An arginine stands out among the alanines, isoleucines and leucine of the N-terminal helix of the target, transthyretin isoform X1 from Neognathae birds. The starting design, a 65-residue minibinder with three helices, lays its second and third helices against this stretch. All structures and binding outcomes here come from computation, and none has been measured.

Target sequence: MASKQISTILMQAKNRAKARIPLPEGSFIPAKQATDAELGNGKSRPIFNPAFKQDSADSKHPLIIKILDSVQGSPASNVPVKLYKEGSDGSWDLLNTIQTNANGELRDLITKEKFVAGIYKIELDTATYWKRMGLNPFHHHADVVFPANDAGFRHYTIAVLLSPFSYTTTAVVTEPVE

Starting binder: QSFEYYRKLFLENARFLGLEKEANEVLKEIAKWAKEGEYGLTYMEWLILVIEEMEKEAVKKIASQ

Modelled complex:
Amino acid sequence: MASKQISTILMQAKNRAKARIPLPEGSFIPAKQATDAELGNGKSRPIFNPAFKQDSADSKHPLIIKILDSVQGSPASNVPVKLYKEGSDGSWDLLNTIQTNANGELRDLITKEKFVAGIYKIELDTATYWKRMGLNPFHHHADVVFPANDAGFRHYTIAVLLSPFSYTTTAVVTEPVE
Amino acid sequence: QSFEYYRKLFLENARFLGLEKEANEVLKEIAKWAKEGEYGLTYMEWLILVIEEMEKEAVKKIASQ
């Protein structure tokens, strides 16, 4: 079981490496602007911490946010989050402001009825979080901008892994069953 | 700092996937690939690619609950 999973992971990494052009000798600074944490560039790589419970069966909440603290390996509770939708004039319309709960989750940002097609932004007040934890963060806040529901109604779970000098996000998008 | 960040991330993904016992062997394999110059990637570049594939597996595991 573990051996097969490792073989799959390593094989896929090699397959992706085959598509890359070899770097010139002497350009070892591999952080040659490639890594998010070293260069401040927005390299988005999903990071997953098993301390969170996944609720993939929740049909009532079309937008779920899960935030993890990579320093403690725990949920990031009480992170202020604002939800915006892009208006017809290209401005951001504030729809809601909520903090993550004790499990680092938000489920009540928007109702199914209000979750119409459009471009959305969640704005995570990560600086407030890190300063409360006694750490000095690099980013003022973290944004995740995404289109939603343009090909029909969907459910979105957005996971964010926070570090003081980087953040990584991924989305799981599903069609509602029945 | 960047290296230590990605090493911690690798270990957390390994723990989530139940691969804690195998984690060191995976890191040794990555180091071997980098030392041999396989596909011209550095150790850090290999580590990032492996982490990405581990995260894909982790997302699949969660989506299947």

Each mutant is made from the baseline, the best design up to that point, and compared with it.

## Mutant 1

Binder Leu49, which rests against target Arg16 and Ala17, changes to Ala. With this substitution, the binder is predicted to bind less avidly. No reliable pose emerges, perhaps because alanine is too short to cover that part of the target helix.

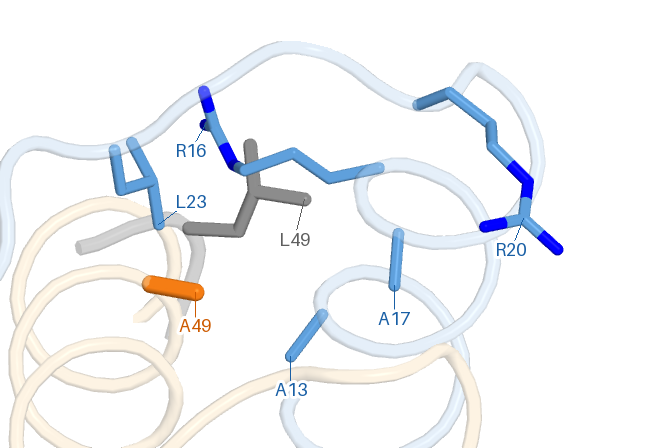
Leu49 to Ala near target Arg16 and Ala17, with the old side chain gray, the new one orange and target residues blue. These views use one predicted model apiece and draw its polar contacts as dashes; a bond that most other predictions lack is treated as absent in the text.

## Mutant 2

Ile62 to Phe alters a third-helix residue with no consistent target contact. It yields a binder modelled as roughly equivalent to the baseline. The pose shifts, but the ring finds no lasting partner either.

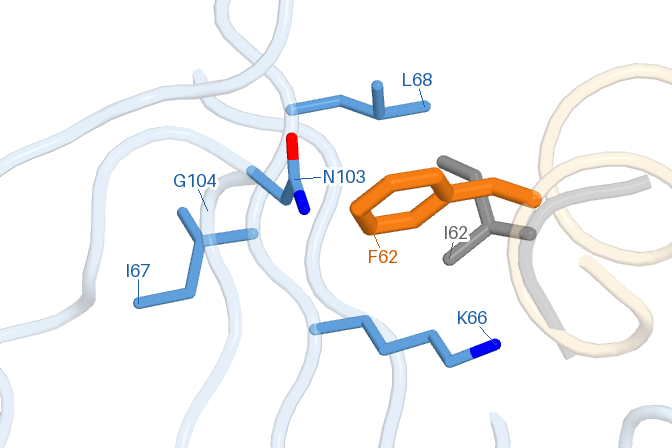
Ile62 to Phe near target Lys66 and Leu68, with the old binder overlaid on the new pose.

## Mutant 3

Thr42 to Leu changes a binder loop residue that has no steady hold on the target. The mutant shows poorer predicted binding. Its placement is uncertain, and the contacts do not explain the loss.

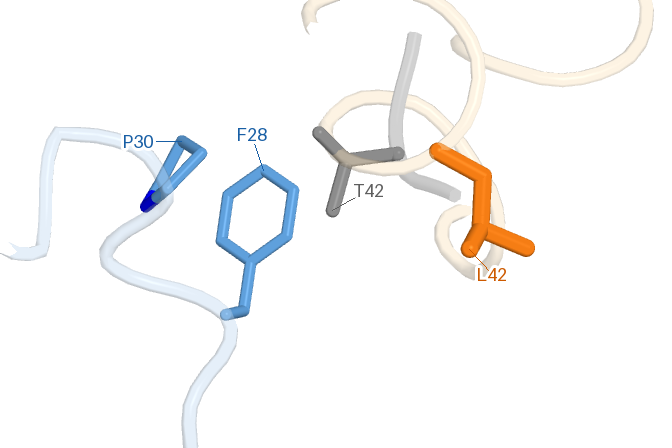
Thr42 to Leu, overlaid on the baseline pose near target Phe28 and Pro30.

## Mutant 4

Tyr5 to Lys, Lys8 to Met and Glu52 to Pro come together. Tyr5 grazes target Ser166, Lys8 has no regular partner, and Glu52 forms a salt bridge with target Arg16. Should all three be made, recognition is expected to deteriorate. No dependable pose results. Proline cannot keep the bridge and may distort the third helix, but its share of the loss is unknown.

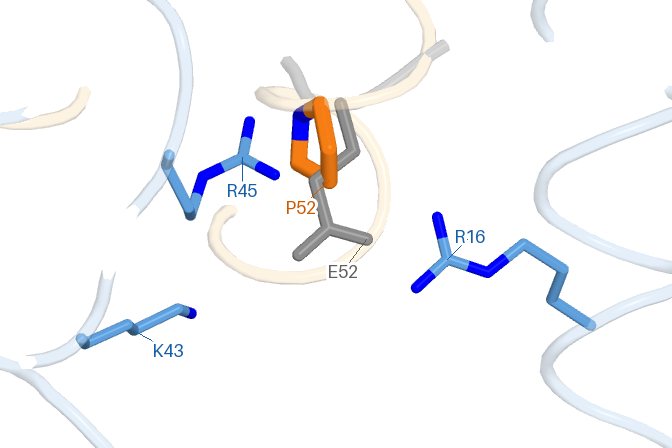
Glu52 to Pro, overlaid on the baseline pose near target Arg16.

## Mutant 5

Glu12 to Gln neutralizes a first-helix residue that brushes target Ser70. The computed outcome for engagement is essentially no change. The binder sits differently, with Gln12 skimming target Ala171, so this charge seems to matter little.

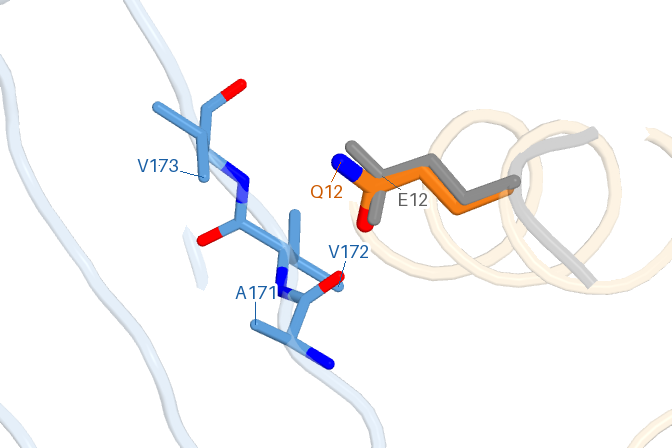
Glu12 to Gln near target Ala171 and Val172, with the old binder overlaid on the new pose.

## Mutant 6

Leu49 to Tyr, Glu53 to Arg and Glu57 to Tyr all alter the third helix. Leu49 meets target Arg16 and Ala17; Glu53 lies against target Ile9, Gln12 and Ala13 and pairs with Arg16; Glu57 also touches Ile9. Predicted affinity is reduced. The complex has no trustworthy arrangement. Repulsion between Arg53 and target Arg16 is one possible cause among the three changes.

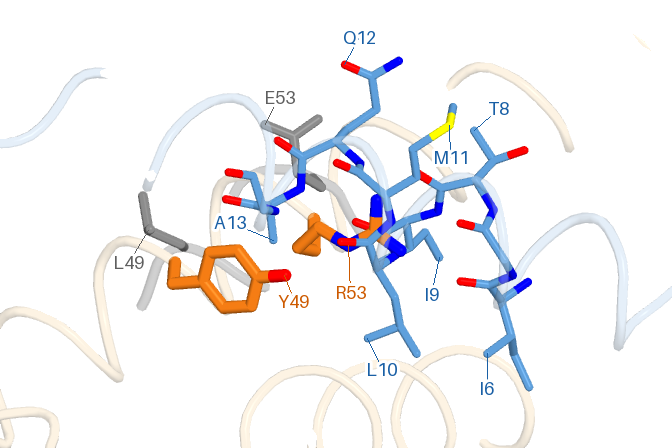
Glu53 to Arg and Leu49 to Tyr, overlaid on the baseline pose near target Ile9, Gln12 and Ala13.

## Mutant 7

Glu12 to Gly removes the side chain that lightly touches target Ser70. With it gone, the binder is expected to bind more avidly, and this becomes the baseline. The pose shifts: Gly12 skims target Ser70 through Gly73, binder Gln1 meets target Phe165, and binder Tyr5 leans on target Pro164 and hydrogen-bonds to the Phe165 backbone. Since glutamine does not help, glycine's small size or flexibility, more than the lost charge, probably lets the first helix settle.

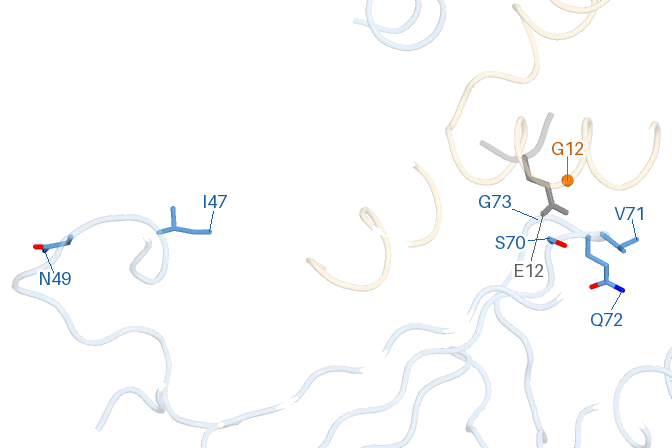
Glu12 to Gly beside target Ser70, Val71, Gln72 and Gly73.

## Mutant 8

Glu29 to Val replaces a second-helix residue just reaching target Leu10. It yields a binder predicted to be on a par with the baseline and is not kept. Val29 packs against Leu10 and binder Glu38 against target Lys14, but binder Val59 leaves target Ala159, so gains and losses may cancel.

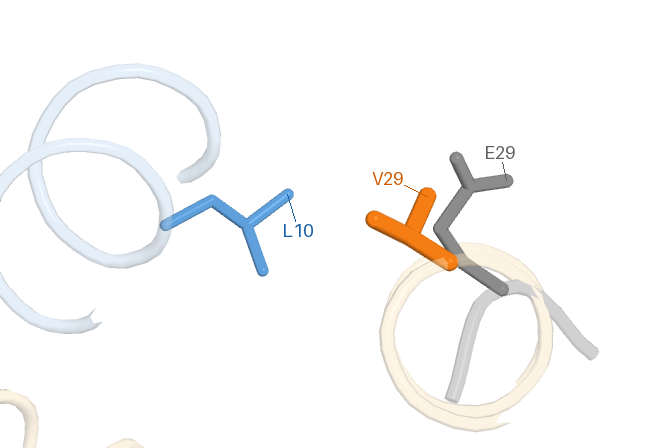
Glu29 to Val beside target Leu10.

## Mutant 9

Glu52 to Leu replaces one of the salt-bridge partners of target Arg16. The mutant shows poorer computed binding. Leucine still lies against Arg16, and binder Tyr39 gains target Ile21, but nonpolar contact apparently cannot make up for the charge pair.

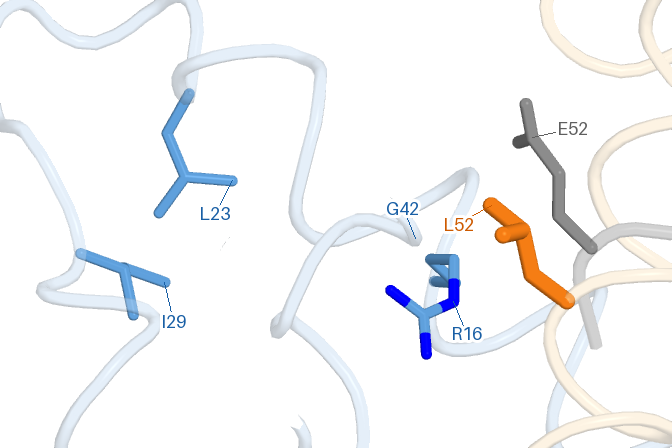
Glu52 to Leu beside target Arg16.

## Mutant 10

Gln1 to Met, Tyr6 to Trp and Leu49 to Phe are combined. Gln1 touches target Phe165, Tyr6 has no stable target contact, and Leu49 meets target Arg16. Should these be made, recognition is predicted to worsen. Met1 keeps Phe165, Trp6 remains unengaged, and Phe49 spreads across target Arg16, Ala17 and Arg20. The ring may fit less well than leucine, though the contacts show no clear cause.

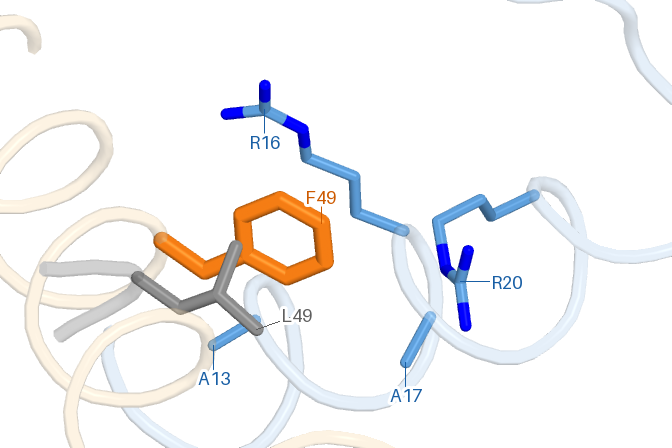
Leu49 to Phe beside target Arg16, Ala17 and Arg20.

## Mutant 11

Val59 to Met lengthens a third-helix side chain resting on Ala159 and Thr170 in the target's strands. The modelled outcome for engagement is a large improvement, and the substitution joins the baseline. Met59 keeps both partners and adds target Leu161, Thr168 and Thr169. Its flexible, nonpolar chain likely covers sheet surface that the short, branched valine cannot reach.

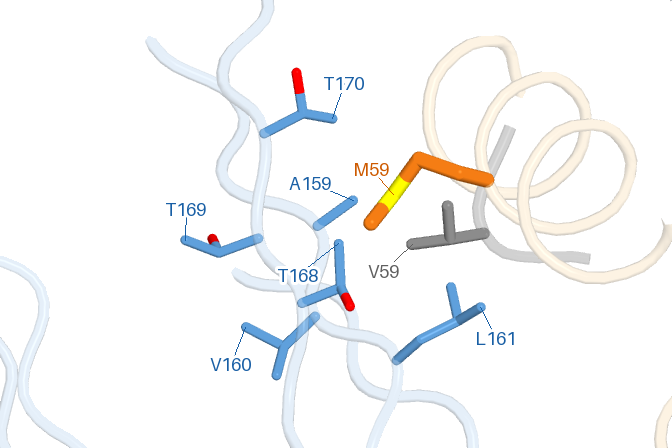
Val59 to Met beside target Ala159, Leu161 and Thr168 through Thr170.

## Mutant 12

Leu49 to Tyr accompanies Glu53 to Leu and Lys60 to Gln. Leu49 contacts target Arg16 and Ala17, Glu53 bridges to Arg16 while touching target Ile9, Gln12 and Ala13, and Lys60 grazes target Leu39. Predicted affinity is greatly reduced. Tyr49 adds a hydrogen bond to target Arg20, but Leu53 retains only Gln12 and Ala13, Gln60 has no steady partner, and binder Glu57 loses Ile9. The missing salt bridge plausibly contributes, although it is not tested alone.

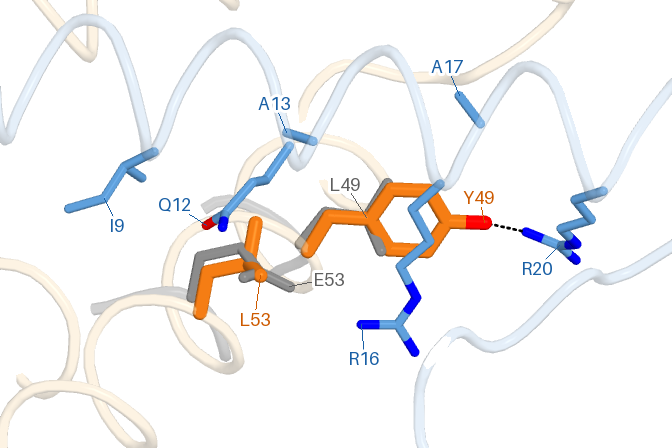
Leu49 to Tyr and Glu53 to Leu beside target Gln12, Ala13, Arg16 and Arg20.

## Mutant 13

Leu17 to Thr affects a first-helix residue in faint contact with target Gln5 and Ile9. It yields a binder predicted to be far looser. Thr17 brushes only Gln5. Binder Phe16 gains target Asp69, Ser70 and Ser74, while Met59 loses target Thr168 and Ile62 loses target Ile67. Leucine may brace the binder's own helices, a role poorly suited to a small polar residue.

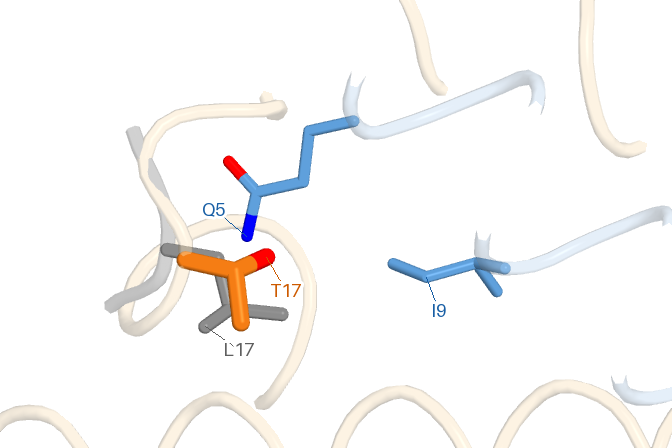
Leu17 to Thr near target Gln5 and Ile9.

## Mutant 14

Glu22 to Tyr, Tyr39 to Glu and Ile62 to Leu come together. Glu22 touches target Ala2 and Ile6, Tyr39 target Ala17 and Lys18, and Ile62 target Lys66, Ile67, Leu68 and Ala159. With these, the binder is predicted to bind more avidly, and all three enter the baseline. Tyr22 adds target Ser3, and Glu39 adds a backbone hydrogen bond to target Arg20. These gains may outweigh Leu62 losing Ile67 and binder Glu29 leaving target Leu10, but no single substitution can be credited.

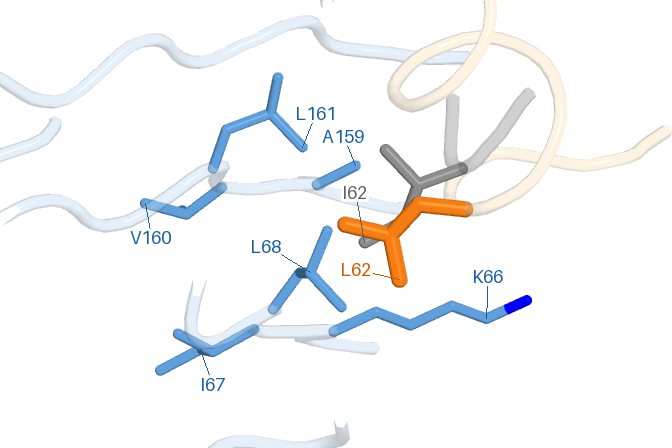
Ile62 to Leu beside target Lys66, Leu68 and Ala159.

## Mutant 15

Arg15 to Met joins Phe16 to His and Glu53 to Tyr. Arg15 hydrogen-bonds to the backbone of target Val71 and Gln72, Phe16 covers target Leu68 and Gly73, and Glu53 touches target Gln12 and Ala13 and pairs with Arg16. The mutant shows much poorer modelled binding. Met15 touches only Gly73, His16 adds a hydrogen bond to target Ser70, and Tyr53 lies against Arg16 without a salt bridge. Losing either the backbone bonds or the charge pair could contribute.

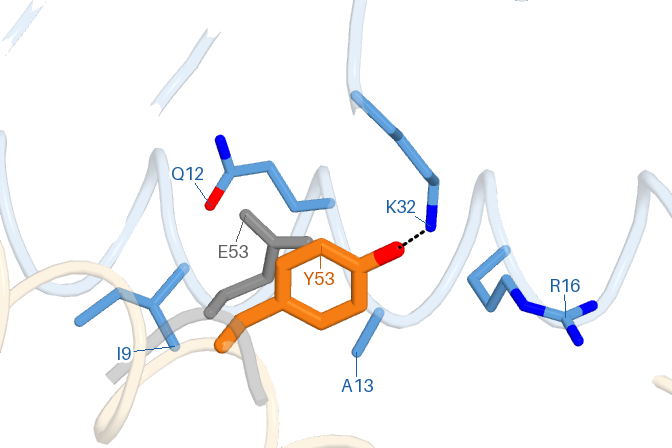
Glu53 to Tyr beside target Gln12, Ala13 and Arg16.

## The resulting design

The best design carries Glu12 to Gly, Glu22 to Tyr, Tyr39 to Glu, Val59 to Met and Ile62 to Leu. It is predicted to bind far better than the start, with a confidently modelled interface.

Final binder: QSFEYYRKLFLGNARFLGLEKYANEVLKEIAKWAKEGEEGLTYMEWLILVIEEMEKEAMKKLASQ

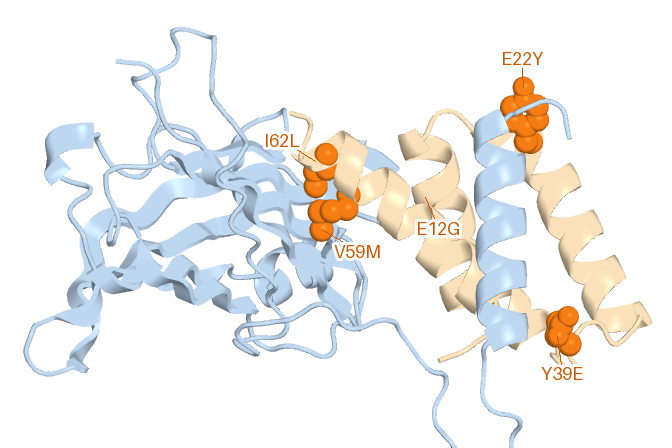
The whole final complex, with the target pale blue, the binder pale orange and side chains that differ from the start as orange spheres.

## What the target wants

The predictions favor a binder that engages the target's helix, sheet and neighboring loops together. Along the helix, they favor glutamates at binder positions 52 and 53 facing target Arg16, with a medium-sized nonpolar residue at 49. Binder Leu19, Tyr22, Val26, Trp33, Trp46 and Met54 cover more of that helix, and Glu38 pairs with target Lys14.

On the sheet, a long, flexible nonpolar side chain at binder position 59 gives the largest predicted gain, with Leu62 alongside. At the loops, the favored design has glycine at 12, with binder Tyr5 and Arg15 hydrogen-bonding to the target's backbone.

The predictions argue against shrinking binder Leu49, removing the charge of Glu52, or putting threonine at 17 or leucine at 42, despite the scant target contact at those last two positions. Aromatic residues at 49 and replacements of Glu53 also fare poorly, though only combined substitutions test them.